# Side-chain edits to a minibinder against PhoU

A phenylalanine, flanked by aliphatic side chains, serines and lysines, marked the largely helical site studied here. The target was the phosphate-specific transport system accessory protein PhoU from Bacteroidota, and a 79-residue minibinder faced it with its first and fourth helices. All structures and binding effects were computed and would need experiments to confirm them.

Target sequence: MQELNNQAQDIEQLKEDILGMMDQVLSQLEKAKTALEESDTNIANEILALEKKVNATDISIVKSCENILALYAPVASDLRFVMAVLNISNQLERIGDHAEGIAEYIIDEEINIKFSKKILEGVRFYEMFEIALSMVSDAIYGFTKEDTEILKWVFGKDKTLNKINKKIPEIISENTKKKPEPLKQNLYLFSIMKKLERVGDLAKNIAEETIFYLDAKIIKHKRARKYKEFKKPND

Starting binder: MTKYQFDIKKFFAMIAMYFIEPIGGENSADYKRLQIYKNAEDEEGLEGFDDEFLENVQDEFGEKNPEISELIKLFRKIQ

Predicted structure:
């Protein structure tokens, strides 16, 4: 009895911890967009500070998962939840790494980011950024609400992201060929856009992991209900 | 390699070819390797894309077109 109450408390704390990490990472991406829009190195430095917190939170979550496994040897849905949190924490940390990479570009005075409005519109940069942001937001919201329909929006948005990404190499390379003087800006723009594509991929991984966890939970409930409703034949 | 590294290498090959073509470099072995890299569909298609290859491109074309030297410098920072 006491051990089951302690397990439930530790699982609840783990849920709060992963939700906190999700908020930290979403904030990093929102700040990255604002820092680029406003050319604001102070906001970019806030991203770096958040990344230290994200990394510490990831380490803490991994330790909590290990302690839960060692202390309680959880089974069924609690085991699946702990395993899902381990996978999701890893994906979130990778999203944080990409946000950090973008922030580092913004802060670096030698890079001195100054993207022309024409190239940004041509590659649909801020549209792509919003799609990647919304994919992360949908993954988080669907995890929080245990809502597989919201999680499925992530896959639809991934298709749109992929269509934009397919055209980026040619658009930027043609611009570079015609106007070689912005080579540095165009290469860093390409790098940032590939990082955003990666963020979208990681959001999709979070959605897939969450759906897998929730579907296993749903299948268990259906199986238990079906077994109770299955009136045993006269064995 | 990561999908990011793969995409950046293909992009490098595309841009490098654009800078080599105006200086008449299309017949070089390095340009032909860049064509293979540009069209790579998997990691195997990028075999040999390493620091030695970048130095060969730099040595062959870097003084003829300073944009190639700049491209190589920037690529090393973003990969």
């Amino acid at each position: 009895m006491q051990e089951l109450n302690n397990q439930a408390q530790d699982i609840e704390q783990l849920k709060e911890d992963i939700l906190g990490m999700m908020d930290q990472v979403l904030s990093q991406l929102e700040k990255a967009k604002t820092a680029l829009e406003e050319s604001d190195t102070n906001i970019a430095n806030e991203i770096l500070a958040l990344e230290k917190k994200v990394n510490a939170t990831d380490i803490s979550i991994v330790k909590s998962c290990e302690n839960i496994l060692a202390l309680y040897a959880p089974v069924a849905s609690d085991l699946r939840f702990v395993m899902a949190v381990l996978n999701i924490s890893n994906q979130l940390e990778r999203i944080g790494d990409h946000a950090e990479g973008i922030a580092e570009y913004i802060i670096d005075e030698e890079i001195n980011i100054k993207f022309s409005k024409k190239i940004l519109e041509g590659v649909r940069f801020y549209e792509m950024f919003e799609i990647a942001l919304s994919m992360v937001s949908d993954a988080i919201y669907g995890f929080t609400k245990e809502d597989t329909e919201i999680l499925k929006w992530v896959f639809g948005k991934d298709k749109t992201l992929n269509k934009i990404n397919k055209k980026i190499p040619e658009i930027i390379s043609e611009n570079t060929k015609k106007k070689p003087e912005p080579l540095k800006q165009n290469l860093y723009l390409f790098s940032i856009m590939k990082k955003l594509e990666r963020v979208g991929d990681l959001a999709k991984n979070i959605a897939e992991e969450t759906i897998f966890y929730l579907d296993a939970k749903i299948i268990k409930h259906k199986r238990a209900r079906k077994y109770k409703e299955f009136k045993k034949p006269n064995d | 390699m990561t999908k990011y590294q793969f995409d950046i290498k293909k992009f490098f090959a595309m841009i490098a070819m654009y800078f080599i073509e105006p200086i008449g470099g299309e017949n070089s072995a390095d340009y032909k390797r860049l064509q293979i890299y540009k069209n790579a569909e998997d990691e195997e298609g990028l075999e040999g894309f390493d620091d030695e290859f970048l130095e060969n491109v730099q040595d062959e074309f870097g003084e003829k077109n300073p944009e190639i030297s700049e491209l190589i410098k920037l690529f090393r920072k973003i990969q």

Each round edited the parent, meaning the best design so far, and was judged against it. Residues numbered up to 79 below are the binder's, and all higher numbers are the target's.

## Round 1: Phe11 to Leu

Phe11 to Leu was examined, and predicted binding was greatly diminished. From helix 1, the ring had touched the target's Pro169, Ile172, Ser173, Leu187 and Phe190. Leucine kept all but Leu187, while the binder's Tyr4 and Ile8 lost hold of Ser191. Despite new contacts from Lys3 and Ile15, the smaller side chain probably underfilled this broad hydrophobic patch.

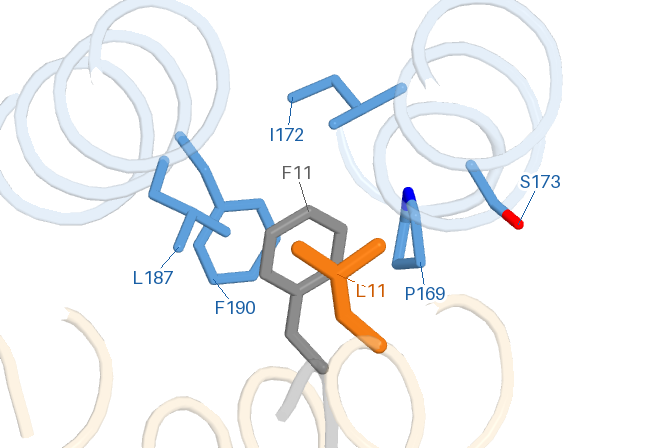
Phe11 (gray) to Leu (orange), with target Pro169, Ile172, Ser173, Leu187 and Phe190 in blue. Only one of the repeated predictions is pictured each time, with dashes for its possible hydrogen bonds; a bond that most other predictions lack is treated as absent in the text.

## Round 2: Tyr4 to Glu

According to the model, Tyr4 to Glu sharply decreased binding. This helix 1 tyrosine had hydrogen-bonded to the target's Ser191 and lain against it and Lys194. Glutamate traded all that for a salt bridge with Lys195, and Ile8 and Ile78 also parted from Ser191. A charge pair apparently could not replace the ring and its hydroxyl.

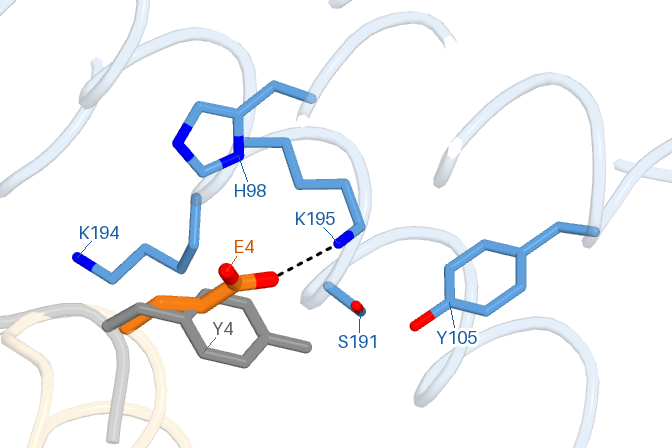
Tyr4 to Glu, with target Ser191, Lys194 and Lys195.

## Round 3: Lys3 to Tyr

For Lys3 to Tyr, predicted binding was lower. Near the start of helix 1, lysine had formed a salt bridge with the target's Glu197, although it sat close to the like-charged Lys194. Tyrosine rested against Arg198 instead, and Phe19 lost touch with Thr176. The salt bridge seemed worth more than the new packing.

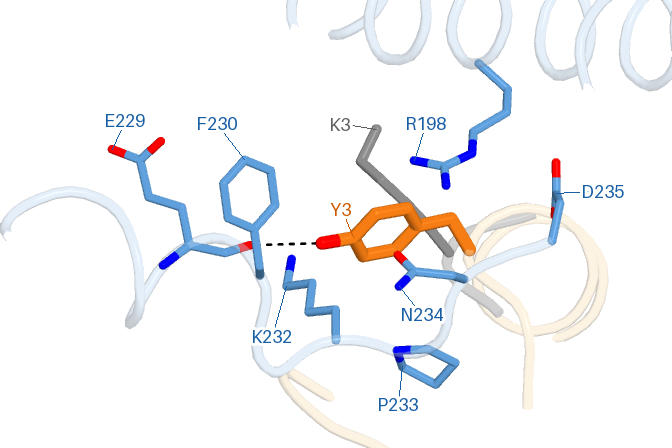
Lys3 to Tyr, with target Arg198 and C-terminal residues including Phe230.

## Round 4: Phe19 to Leu

When Phe19 to Leu was examined, computed binding was essentially unaffected. The ring had reached from helix 1 to the target's Thr176, Pro180 and Leu183, whereas leucine found no lasting partner. Those contacts presumably contributed little, and the parent kept its phenylalanine.

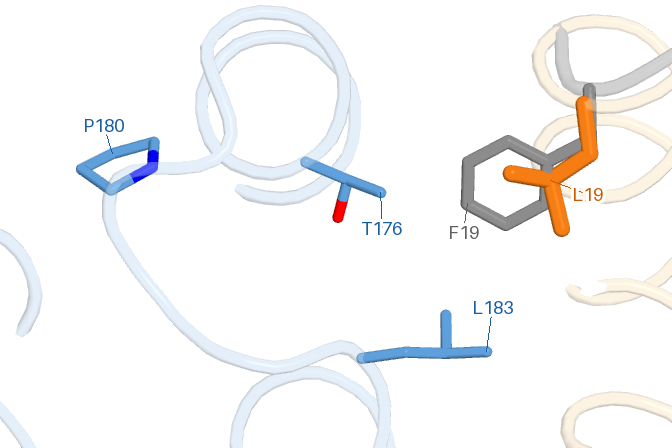
Phe19 to Leu, with target Thr176, Pro180 and Leu183.

## Round 5: Tyr4 to Trp and Ile8 to Leu

In the model, Tyr4 to Trp with Ile8 to Leu greatly decreased binding. Tyr4 had engaged the target's Ser191 and Lys194, and Ile8, one turn along, Phe190 and Ser191. The variant could not be placed reliably, so its contacts were unknown. Altered shapes may have spoiled a close fit, but neither edit could be blamed alone.

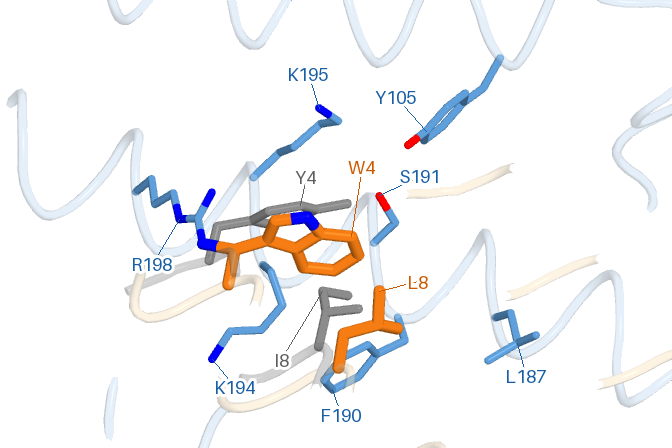
Tyr4 to Trp and Ile8 to Leu, with target Phe190, Ser191 and Lys194.

## Round 6: Tyr18 to Phe and Lys77 to Glu

For Tyr18 to Phe with Lys77 to Glu, expected binding was far lower. Tyr18 in helix 1 had leaned on the target's Ser173 and Lys177, while Lys77 in helix 4 only grazed Glu110 and Tyr188. No dependable arrangement of the complex emerged. Repulsion between Glu77 and Glu110 was conceivable, but the two edits could not be separated.

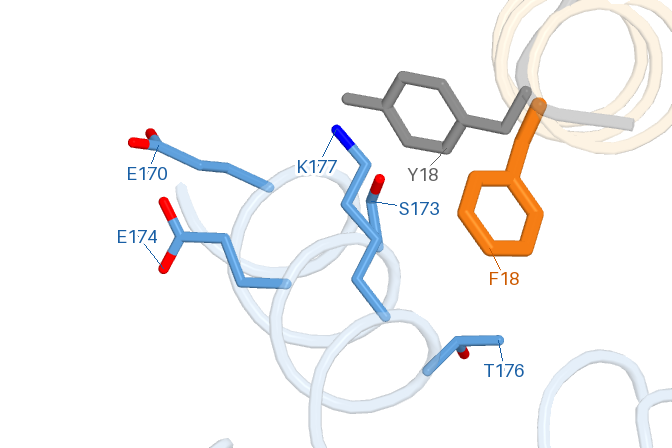
Tyr18 to Phe, with target Ser173, Glu174 and Lys177.

## Round 7: Met14 to Ala

Met14 to Ala was examined, and it severely diminished predicted binding. Methionine had stretched from helix 1 across the target's Pro169 and Ser173. With alanine, the binder's placement became uncertain, perhaps because a methyl group was too short to span that gap.

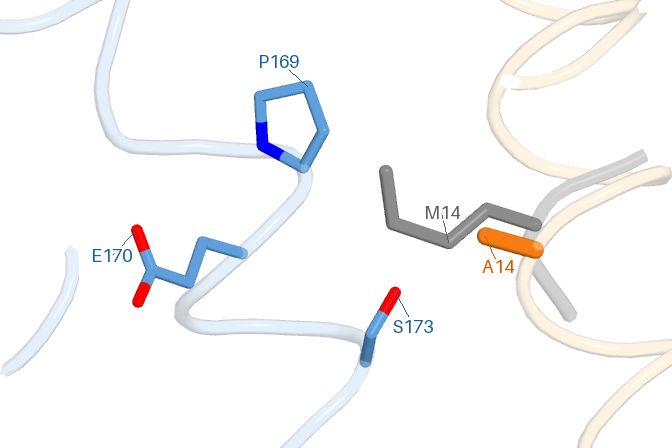
Met14 to Ala, with target Pro169, Glu170 and Ser173.

## Round 8: Glu67 to Leu

According to the model, Glu67 to Leu increased binding. Both side chains at this helix 4 position rested on Pro180 in a target loop. The partner was unchanged, but proline's nonpolar ring plausibly suited a hydrocarbon better than a carboxylate, which is costly to shield from water. This variant became the parent.

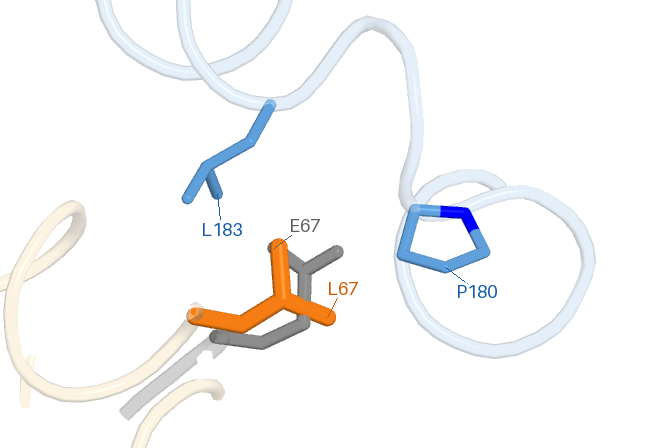
Glu67 to Leu, with target Pro180 and Leu183.

## Round 9: Phe75 to Asp

For Phe75 to Asp, computed binding was much lower. The helix 4 phenylalanine had merely brushed the target's Leu187, and aspartate made no persistent contact, so the interface did not explain the loss. The new charge may have disturbed the binder's own packing.

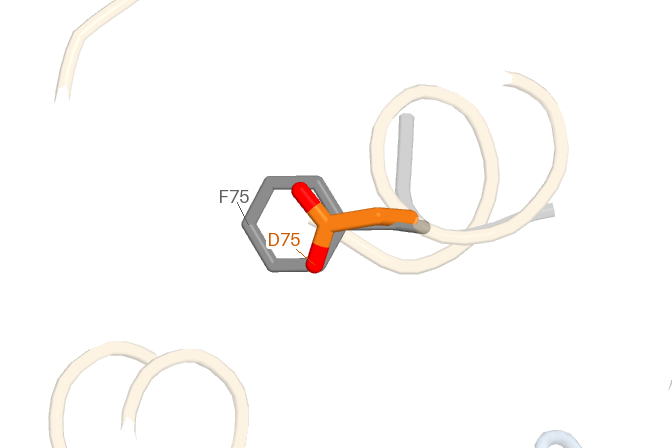
Phe75 to Asp, with no target residue near enough to be drawn.

## Round 10: Ile15 to Gln

Ile15 to Gln was tried, and modelled binding was greatly diminished. Isoleucine in helix 1 had sat against the target's Ser173 and Thr176. Glutamine kept both and added a hydrogen bond to Ser173, but Phe11 lost Ser173, Phe19 lost Pro180, and Tyr18 lost a hydrogen bond it made to Glu174 in the parent. The polar group seemed to unsettle its neighbours.

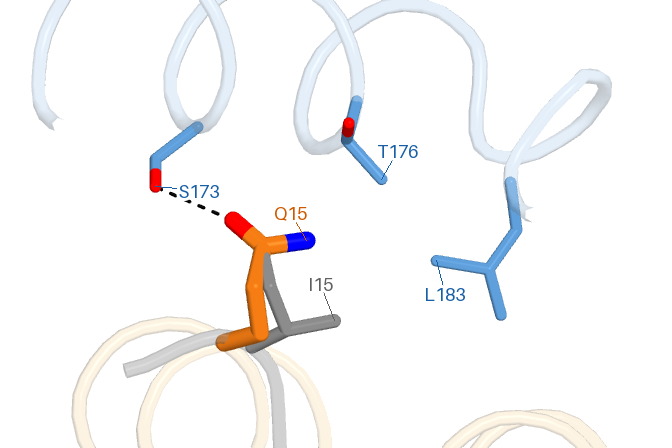
Ile15 to Gln, with target Ser173, Thr176 and Leu183.

## Round 11: Leu74 to Arg

The model indicated that Leu74 to Arg strongly decreased binding. From helix 4, leucine had nestled among the target's Leu183, Lys184 and Leu187, whereas the arginine variant had no trustworthy position on the target. A long, positive side chain was probably ill suited to two leucines and a lysine.

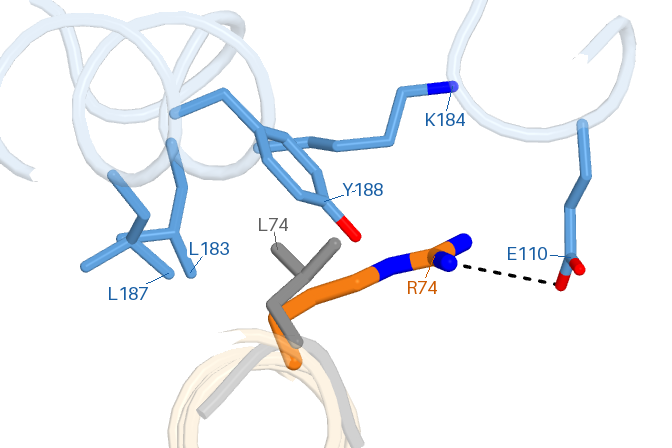
Leu74 to Arg, with target Leu183, Lys184, Leu187 and Tyr188.

## Round 12: Met17 to Leu and Leu74 to Val

For Met17 to Leu with Leu74 to Val, predicted binding was higher. Position 17 in helix 1 had no regular target partner before or after. Valine kept Lys184 and Leu187 and exchanged Leu183 for Tyr188. Meanwhile Leu67 gained Leu183, Leu71 lost it, and Phe19 lost Thr176. Helix 4 may have seated better, though an indirect effect of Leu17 was also possible. Both edits passed into the parent.

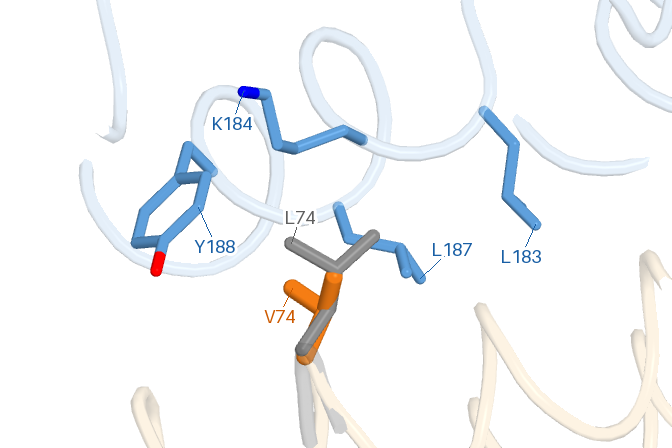
Leu74 to Val, with target Leu183, Lys184, Leu187 and Tyr188.

## Round 13: Ile15 to Gln and Phe19 to Ile

Ile15 to Gln was examined alongside Phe19 to Ile, and computed binding was diminished. Glutamine again hydrogen-bonded to the target's Ser173, but its packing moved from Ser173 and Thr176 to Leu183. Ile19 kept Leu183 and lost Pro180, while Phe11 left Ser173 and Glu70 left Leu183. New helix 4 contacts, including a salt bridge from Lys77 to Asp108, did not compensate. Round 10 made glutamine the likelier cause, without clearing Ile19.

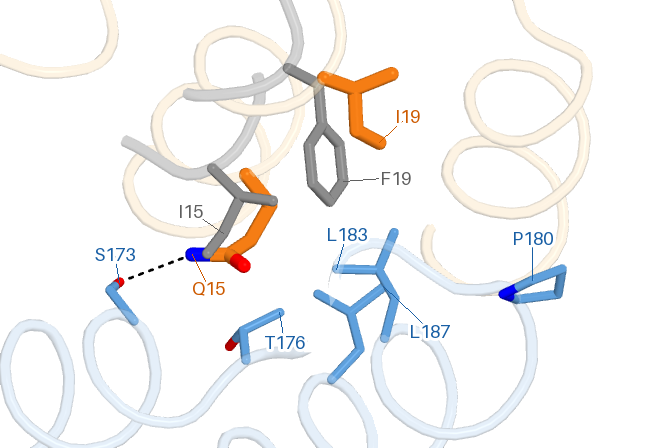
Ile15 to Gln and Phe19 to Ile, with target Ser173, Thr176, Pro180 and Leu183.

## Round 14: Ile15 to Asp

In the model, Ile15 to Asp decreased binding. Aspartate hydrogen-bonded to the target's Ser173 but gave up isoleucine's packing there and at Thr176. Phe11 lost Ser173, Phe19 lost Pro180, and Lys3 lost a salt bridge to Asp201 while nearing Lys194. Again, a hydrogen bond appeared a poor exchange for nonpolar fit.

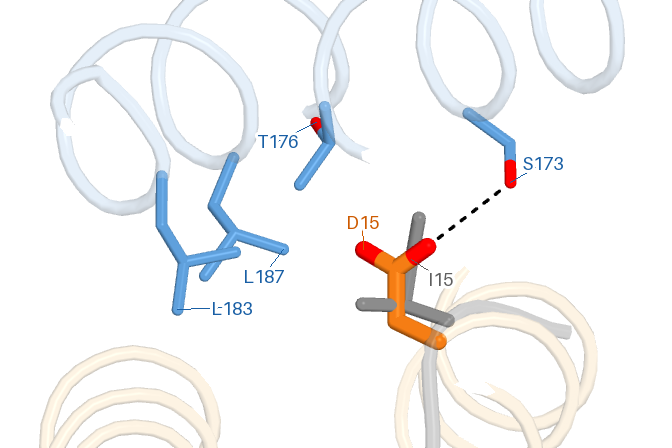
Ile15 to Asp, with target Ser173, Thr176, Leu183 and Leu187.

## Round 15: Tyr18 to Ile

For Tyr18 to Ile, expected binding was higher. Isoleucine stayed against the target's Ser173 and Lys177 but lacked tyrosine's hydrogen bond to Glu174, and Phe11 no longer touched Ser173. Since contacts were only lost, they did not account for the gain. The edit was carried forward.

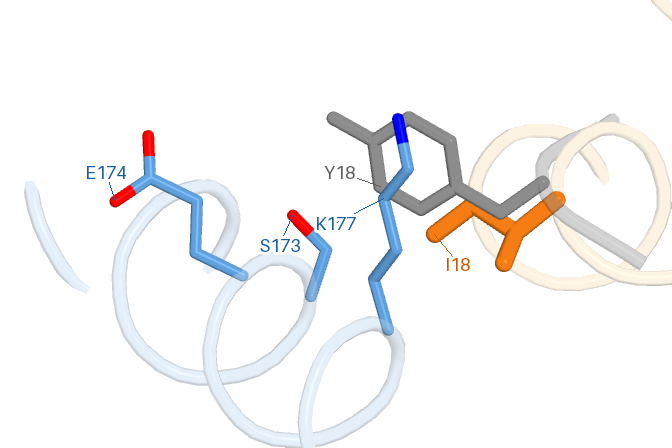
Tyr18 to Ile, with target Ser173, Glu174 and Lys177.

## Round 16: Ile18 to Asn

Ile18 to Asn was examined, and predicted binding was about the same. Asparagine kept the target's Lys177 and replaced packing against Ser173 with a hydrogen bond. Position 18 thus seemed more tolerant of polarity than position 15. The parent retained isoleucine.

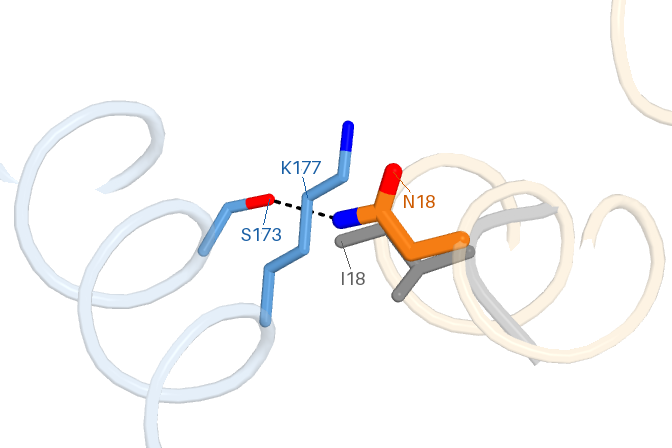
Ile18 to Asn, with target Ser173 and Lys177.

## Met17 to Leu, Tyr18 to Ile, Glu67 to Leu and Leu74 to Val together

The highest-ranked design carried these four edits and was predicted to bind far better than the starting binder, with a confidently modelled interface.

Final binder: MTKYQFDIKKFFAMIALIFIEPIGGENSADYKRLQIYKNAEDEEGLEGFDDEFLENVQDEFGEKNPLISELIKVFRKIQ

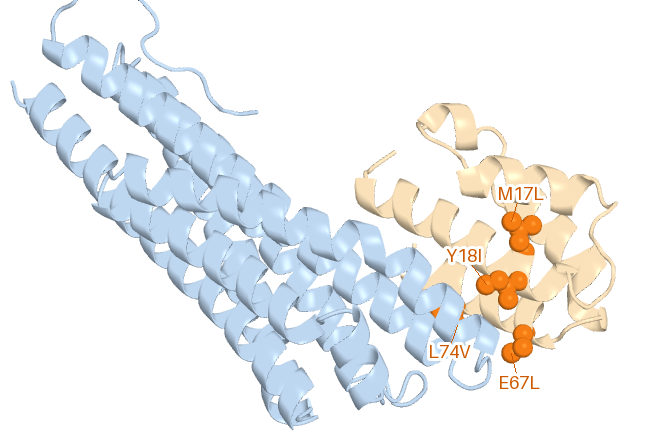
The whole final complex, with the target pale blue, the binder pale orange and side chains that differ from the start as orange spheres.

On helix 1, the predictions favored a large aromatic at position 11 against the target's Leu187 and Phe190, tyrosine at 4 beside Ser191, and a positive charge at 3 near Glu197. They also favored a long nonpolar side chain at 14 over Pro169 and a branched one at 15 by Thr176. Position 18 accepted isoleucine or asparagine, and 19 phenylalanine or leucine. On helix 4, they favored leucine at 67 against Pro180, a compact hydrophobic residue at 74 by Leu187, and keeping Phe75. The binder's Asp7, Ile8, Glu70, Leu71 and Ile78 completed the interface but were never edited alone.

The predictions argued against shrinking positions 11 or 14, putting charge at 4, 74 or 75, and giving up the nonpolar side chain at 15 for a hydrogen bond.